A tyrosine on a strand of the bacterial co-chaperonin GroES offered a binder both an aromatic ring to rest against and a hydroxyl group for hydrogen bonding. It lay among aliphatic and charged side chains, at the site where a nanobody was modelled and then mutated round by round. None of these nanobodies was made or assayed, so all structures and effects on binding are predictions.

The target sequence was: MAEKKTIIKPLADRVLVEPLSEEDKMTTTKGGIVIPETVDKDRMERGSRGIVVEVGPGKLSKEGKIIPPSVKRGQMVIFSEFSGDKIKVAGKEYFIVSENNILAVIE

The starting nanobody sequence was: EVQLQASGGGLVQAGGSLRLSCAASRSIRLFDTLGWYRQAPGKQRELVASITPLDNTDYPDSVKGRFAISRDNAENTVYLQMNSLKPEDTAVYYCNTIDYDGEQFWGQGTQVTVSS

Computed backbone of the complex, before any changes:
Amino acid sequence: MAEKKTIIKPLADRVLVEPLSEEDKMTTTKGGIVIPETVDKDRMERGSRGIVVEVGPGKLSKEGKIIPPSVKRGQMVIFSEFSGDKIKVAGKEYFIVSENNILAVIE
Amino acid sequence: EVQLQASGGGLVQAGGSLRLSCAASRSIRLFDTLGWYRQAPGKQRELVASITPLDNTDYPDSVKGRFAISRDNAENTVYLQMNSLKPEDTAVYYCNTIDYDGEQFWGQGTQVTVSS
């Protein structure tokens, strides 16, 4: 099996986020049957949870200085799915969002 | 503190298959790197599979094409599918995780014995 390498380096103030997956939302019933949740209408709302995987170098100020993002790899964040760009890698969803669409860090 | 429980080892004939499981006490999304190592008697522990975010995997040539690492976020479990097993694969297999701060956690090993 060929080894696949996907490297994503966010630009400017963008952040790569691994959201809660659909598998994390599935439930089982008696007998081991997995009942997937229905289409989650809350995905149209602002505020999904995820883990920061990669962080861009920062945005460029008008004075030419790099302003680093305020988040780092491994932090759990609340972010706006609606404002981000969804990508799929190896069948799993990730989001690329600008820093201003990261609403909070969960400690 | 993270606890890792490895299972699925045993005795298998050459050419056979086994699937190892490593259950974590915390969400596996909290880890930068998840992996399997093995150690045969008299040898150093060696990496046999790793997986990082975006499901990037890495294998040494000795197992490439025969072993496959995967993760199941919902079950907090990492798997190692071992196919086309050879007597040379006989070893104690250990699961390992590395969090985003660089701290490593090790499970207890599970014995895999491949008879000729």

That tyrosine was target Y94. In the starting model, L54 in the binder's CDR2 loop nestled against it and against target T6, I8, L16 and V89, while the L54 backbone hydrogen-bonded to it. Binder framework residue R71 also hydrogen-bonded to Y94 and formed a salt bridge with target E18. CDR1 reached the target's E18 to D24 stretch and its R73, and CDR3 lay against target I51, R73 and G74. Each round was compared with the reference, meaning the best design so far, which at first was the starting nanobody. All mutations were in the binder.

Round 1 combined D55N/Y100R, and predicted affinity decreased sharply. In the reference, D55 in CDR2 rested against target A90 and K92 and formed a salt bridge with that lysine, while Y100 in CDR3 covered target I51, R73 and G74. The variant could not be placed reliably on the target, so any explanation was an inference from the old contacts. Asparagine would remove the charge that paired with K92, and arginine would bring a positive charge toward R73.

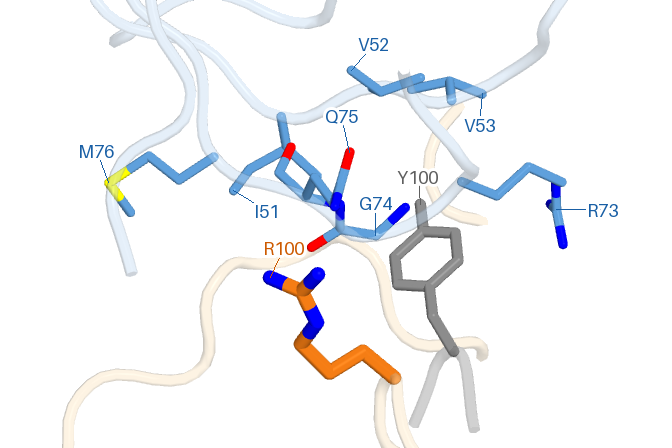
Y100R laid onto the reference pose near target I51, R73 and G74, with the old side chain in gray, the new one in orange and target residues in blue. Dashes in these pictures mark polar contacts in a single prediction; the text follows the consensus of the predictions, so the two can differ.

In round 2, D55E/N56H/D101N was predicted to be very harmful. Binder N56 in CDR2 had lain against target K5 and T6 and hydrogen-bonded to the T6 backbone, whereas D101 in CDR3 had only grazed target K72. No dependable structure of the new complex emerged. Glutamate kept the charge at position 55 but may have reached too far for target K92, and a histidine ring may have fitted poorly where the small amide had been. The loss could not be assigned to any one mutation.

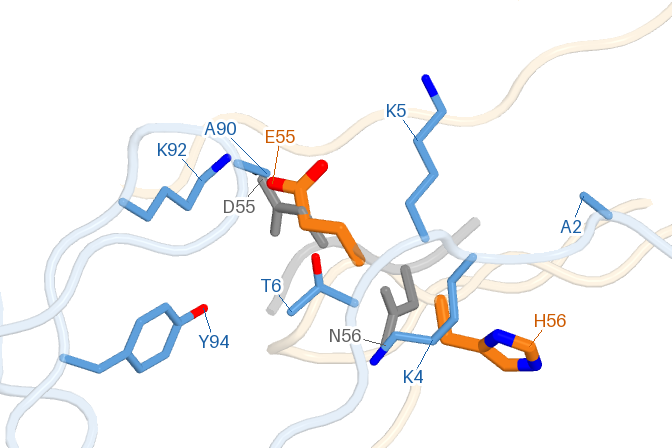
N56H and D55E beside target K5, T6, A90 and K92.

R29N/L54I, in round 3, brought a large decrease in predicted affinity. R29 in CDR1 had formed salt bridges with target E18 and D24, touched L20 and S21, and hydrogen-bonded to S21 and the P19 backbone. The variant's binding mode was uncertain, but a short, neutral asparagine seemed unlikely to span that stretch. Isoleucine branches closer to the backbone than leucine does, which may also have spoiled the fit of position 54 around target I8, L16 and Y94.

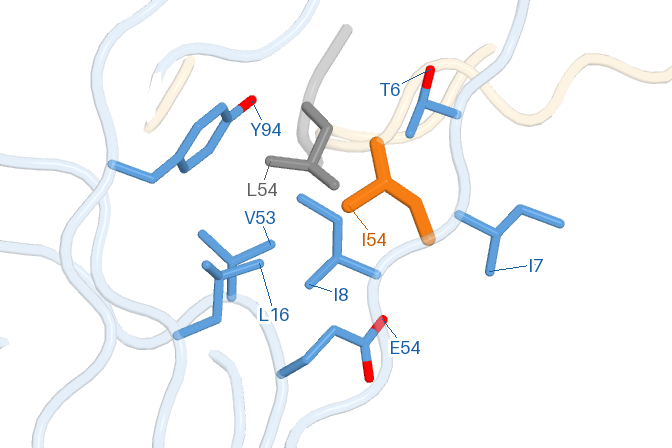
L54I among target T6, I8, L16 and Y94.

Round 4 tested P53V alone, which was predicted to be harmful. The binder's proline, in CDR2, had sat against the target's V53, and the model gave no trustworthy position for its replacement. Since valine is also nonpolar, the cost may have come from losing the proline ring, which restricts the backbone and could have helped to present neighbouring L54 to the target.

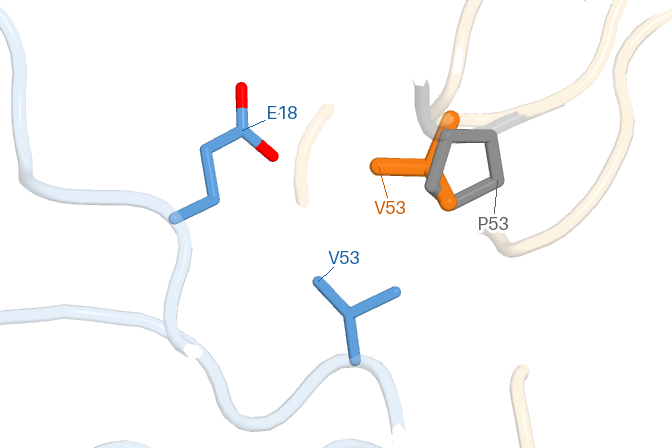
Binder mutation P53V next to target E18 and V53.

With D32S/N56D/D101Q in round 5, predicted affinity fell steeply. D32 in CDR1 had formed a salt bridge with target R73, an interaction that serine cannot supply. Aspartate at position 56 would lack the amide hydrogens that may have bonded to the target's T6 backbone, while binder D101 had little contact to lose. These remained possibilities, as the variant had no well-defined placement.

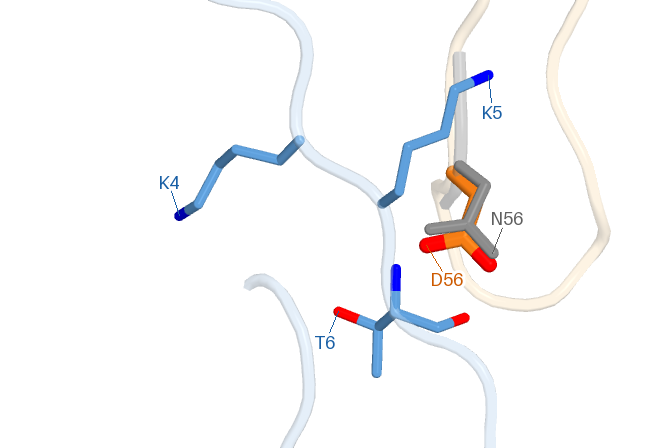
N56D overlaid on the reference pose alongside target K4, K5 and T6.

Round 6 introduced R29Y/D55A/Y59W, a set predicted to be strongly harmful. It removed the charges that had paired binder R29 with target E18 and D24, and binder D55 with target K92. It also enlarged Y59 in CDR2, which had only brushed target E3. The new contacts could not be established, although losing charge pairs in separate loops was a plausible cause.

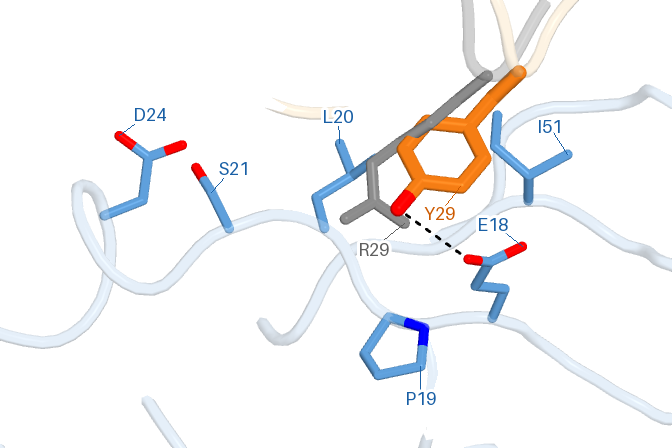
R29Y near target E18, P19, L20, S21 and D24.

In round 7, D55N by itself decreased predicted affinity. Asparagine is close to aspartate in size and shape, so this was a fairly clean test of charge. Although the variant's pose was unresolved, the result suggested that the salt bridge to target K92 mattered. The loss was smaller than in round 1, implying that Y100R had added a cost there.

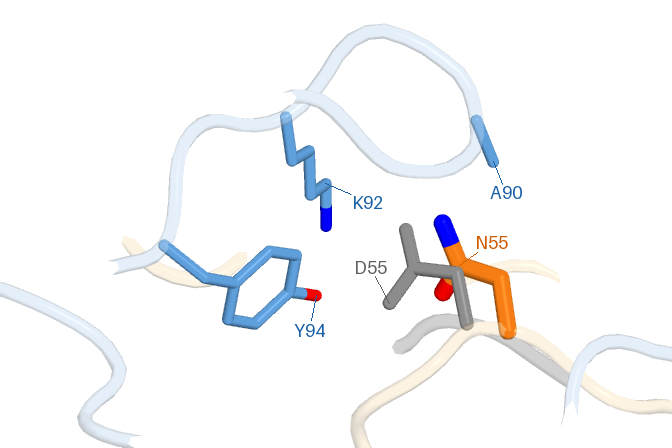
D55N beside target A90, K92 and Y94.

The pair D55N/D101F followed in round 8 and was predicted to be very harmful. It fared worse than D55N alone, which pointed to an extra penalty from phenylalanine in this background. The faint contact between binder D101 and target K72 did not explain that penalty, and there was no reliable model of the variant to inspect.

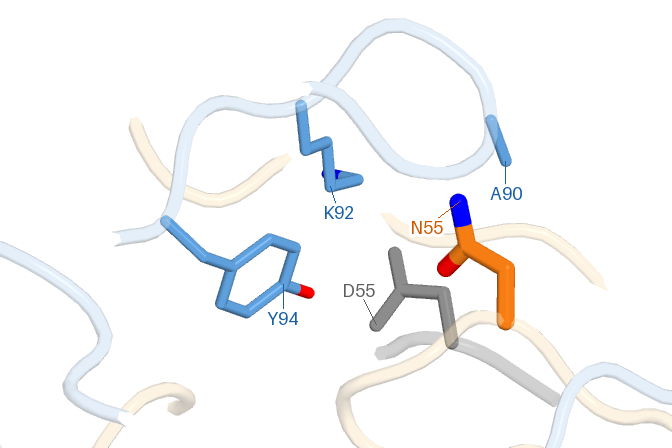
Target A90, K92 and Y94 around the D55N mutation.

Round 9 made the changes P53W/D58Y/Y59M, and predicted affinity dropped substantially. D58 in CDR2 had been close to the like charge of target E3, but any relief from neutralizing it was outweighed. Tryptophan may have been too bulky where the proline had met target V53, or the combined changes may have reshaped the loop. With no convincing pose, the cause stayed open, and the starting nanobody remained the reference.

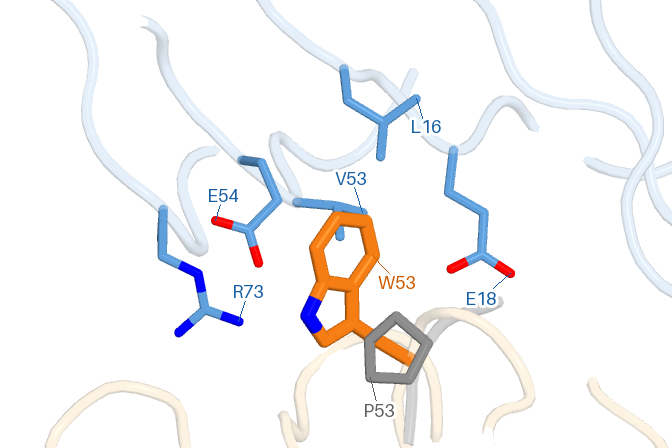
P53W superimposed on the reference pose near target L16, E18, V53 and R73.

T52K, the only mutation in round 10, was predicted to be helpful. Neither the threonine nor the lysine at this CDR2 position kept a steady contact with the target, so the contacts did not explain the gain. An indirect effect on loop shape or electrostatics was possible. T52K was carried forward into the new reference.

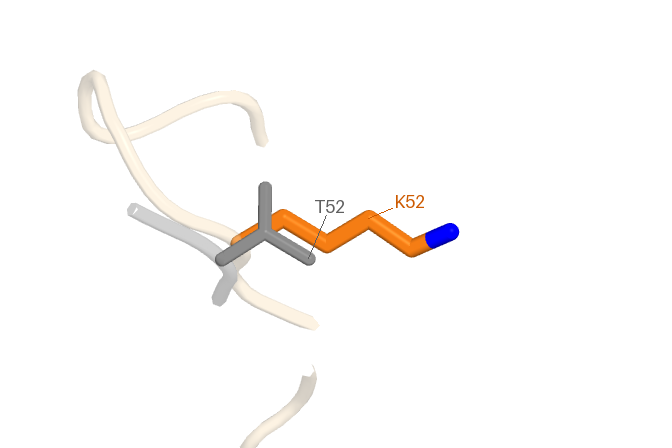
T52K, with no target residue close enough to be drawn.

Round 11 tried L54M, and predicted affinity decreased. Methionine still lay against target I8, L16, V89 and Y94 and kept the backbone hydrogen bond to Y94, but it no longer touched T6. Leucine's compact, branched shape may have suited this largely nonpolar patch better than a flexible, unbranched chain. The reference kept L54.

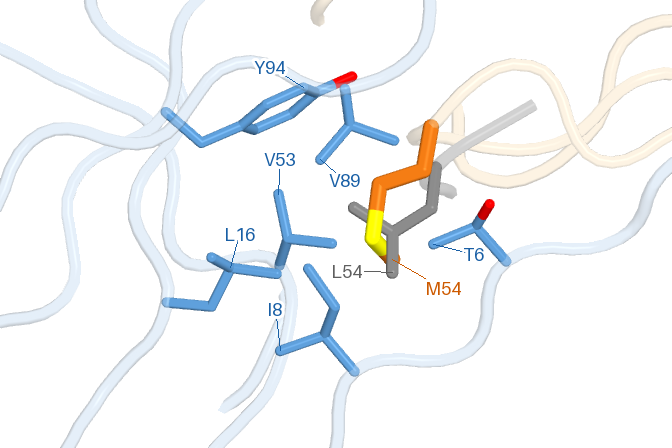
L54M surrounded by target T6, I8, L16, V89 and Y94.

In round 12, D32S/Y100R was predicted to be severely harmful. Both original residues had engaged target R73, the aspartate through a salt bridge and the tyrosine by lying against it. The variant settled into no clear pose, but its chemistry suggested a reason: the target arginine would lose a negative partner and gain a positive neighbour at the same time.

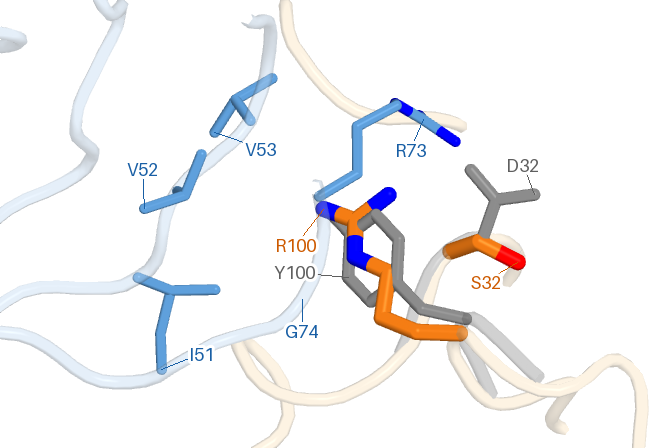
Y100R and D32S laid onto the reference pose near target I51, R73 and G74.

Round 13 paired R29Q/D58W, and predicted affinity increased. Glutamine gave up the arginine's salt bridge with target D24 but stayed against E18 and L20 and kept the hydrogen bond to the P19 backbone. It also added hydrogen bonds to target E18 and the S21 backbone, suggesting that a long, neutral amide could serve this stretch. Binder position 58 stayed peripheral, skimming target K5 before and E3 afterward. Next to it, binder T57 exchanged its backbone hydrogen bond to target K5 for bonding with the K4 backbone. Neither mutation could be credited alone, and both entered the reference.

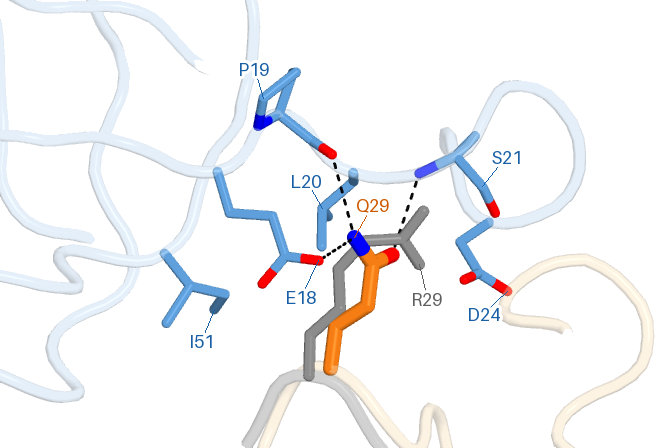
R29Q alongside target E18, P19, L20, S21 and D24.

W58D/D101Q, in round 14, was predicted to be helpful. The restored aspartate only grazed target K5, binder T57 lost its bonding to the target's K4 backbone, and position 101 had no lasting target contact before or after. The contacts therefore offered no explanation for the gain, although the result suggested that neither the tryptophan nor the K4 bonding was essential. This variant became the reference.

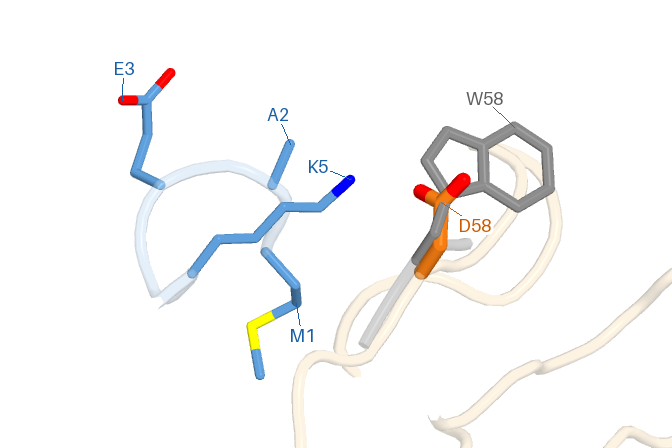
W58D near target M1, A2, E3 and K5.

Round 15 brought S27I/D32E/E103Q and an increase in predicted affinity. In CDR1, isoleucine rested against target L20, where serine had made no steady contact, and the longer glutamate preserved the salt bridge with target R73. Position 103 in CDR3 had no persistent target contact in either form. Elsewhere, binder R71 gained a backbone hydrogen bond to target K92, while binder Q29 lost its hydrogen bonds to target E18 and the S21 backbone. The new nonpolar contact was a plausible contributor, but it was not tested separately. All three mutations were kept.

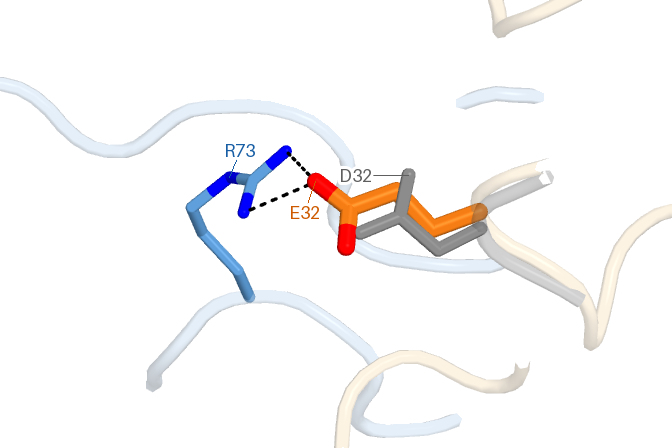
D32E beside target R73.

Round 16 applied D55N/Y100R to the updated reference, and predicted affinity decreased sharply. Binder D55 had still been paired with target K92, and binder Y100 had still covered target I51, R73 and G74. As in round 1, the variant could not be positioned with confidence. The gains made elsewhere apparently did not offset a shift toward positive charge opposite these basic target residues.

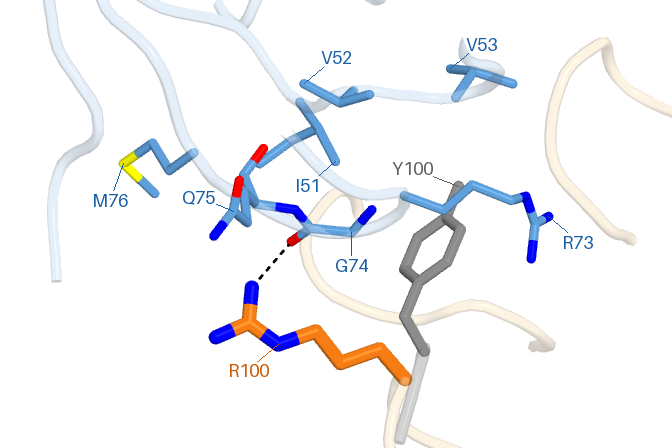
Y100R near target I51, V53, R73 and G74.

In round 17, Q29H/L54M was predicted to be harmful. Histidine stayed against target E18 and L20 and bonded to the P19 backbone, but it lacked the hydrogen bond that glutamine made to the S21 side chain. Binder R71 also lost its backbone hydrogen bond to target K92. Methionine kept all of leucine's contacts this time, including target T6, so losing T6 was not an inevitable effect of L54M. Its greater flexibility remained a possible cost in both rounds that tried it, and the reference was unchanged.

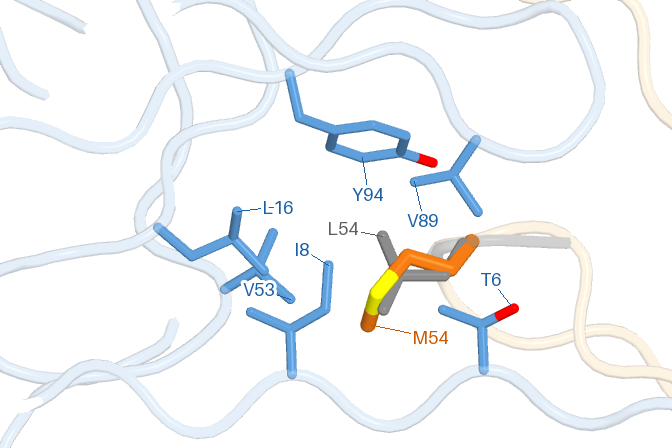
L54M amid target T6, I8, L16, V89 and Y94.

The best design overall was the one from round 15, which carried S27I/R29Q/D32E/T52K/D101Q/E103Q. Its predicted affinity was far higher than that of the starting nanobody, and its interface was modelled with confidence.

Its sequence was: EVQLQASGGGLVQAGGSLRLSCAASRIIQLFETLGWYRQAPGKQRELVASIKPLDNTDYPDSVKGRFAISRDNAENTVYLQMNSLKPEDTAVYYCNTIDYQGQQFWGQGTQVTVSS

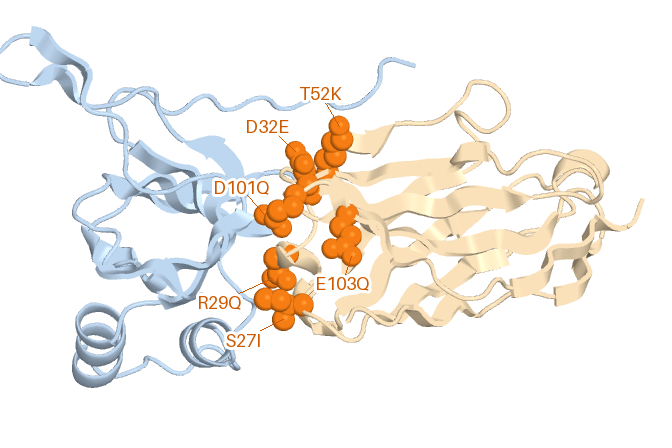
The whole final complex, with the target in pale blue, the binder in pale orange and the side chains that differ from the start as orange spheres.

Against this target, the predictions favored a preserved CDR2 core: proline at position 53 against target V53, leucine at 54 in the patch around target Y94, and aspartate at 55 opposite target K92. Binder N56 and T57 extended that contact along target K5 and T6. The binder's framework residues R71 and N73, which were never varied, engaged target E18 and K92. Around target R73, the favored arrangement was an acid at binder position 32 and tyrosine at 100. Along target E18 to S21, it was a long polar side chain at binder position 29, glutamine in the best design, with a nonpolar isoleucine at 27 against target L20.

The predictions also favored lysine at binder position 52 and designs with glutamine at 101 and 103, for reasons that direct contacts did not reveal. They disfavored replacing P53, exchanging L54 for methionine and neutralizing D55, along with the combinations that altered N56, removed the acid at 32 or put arginine at 100, facing the target's own R73.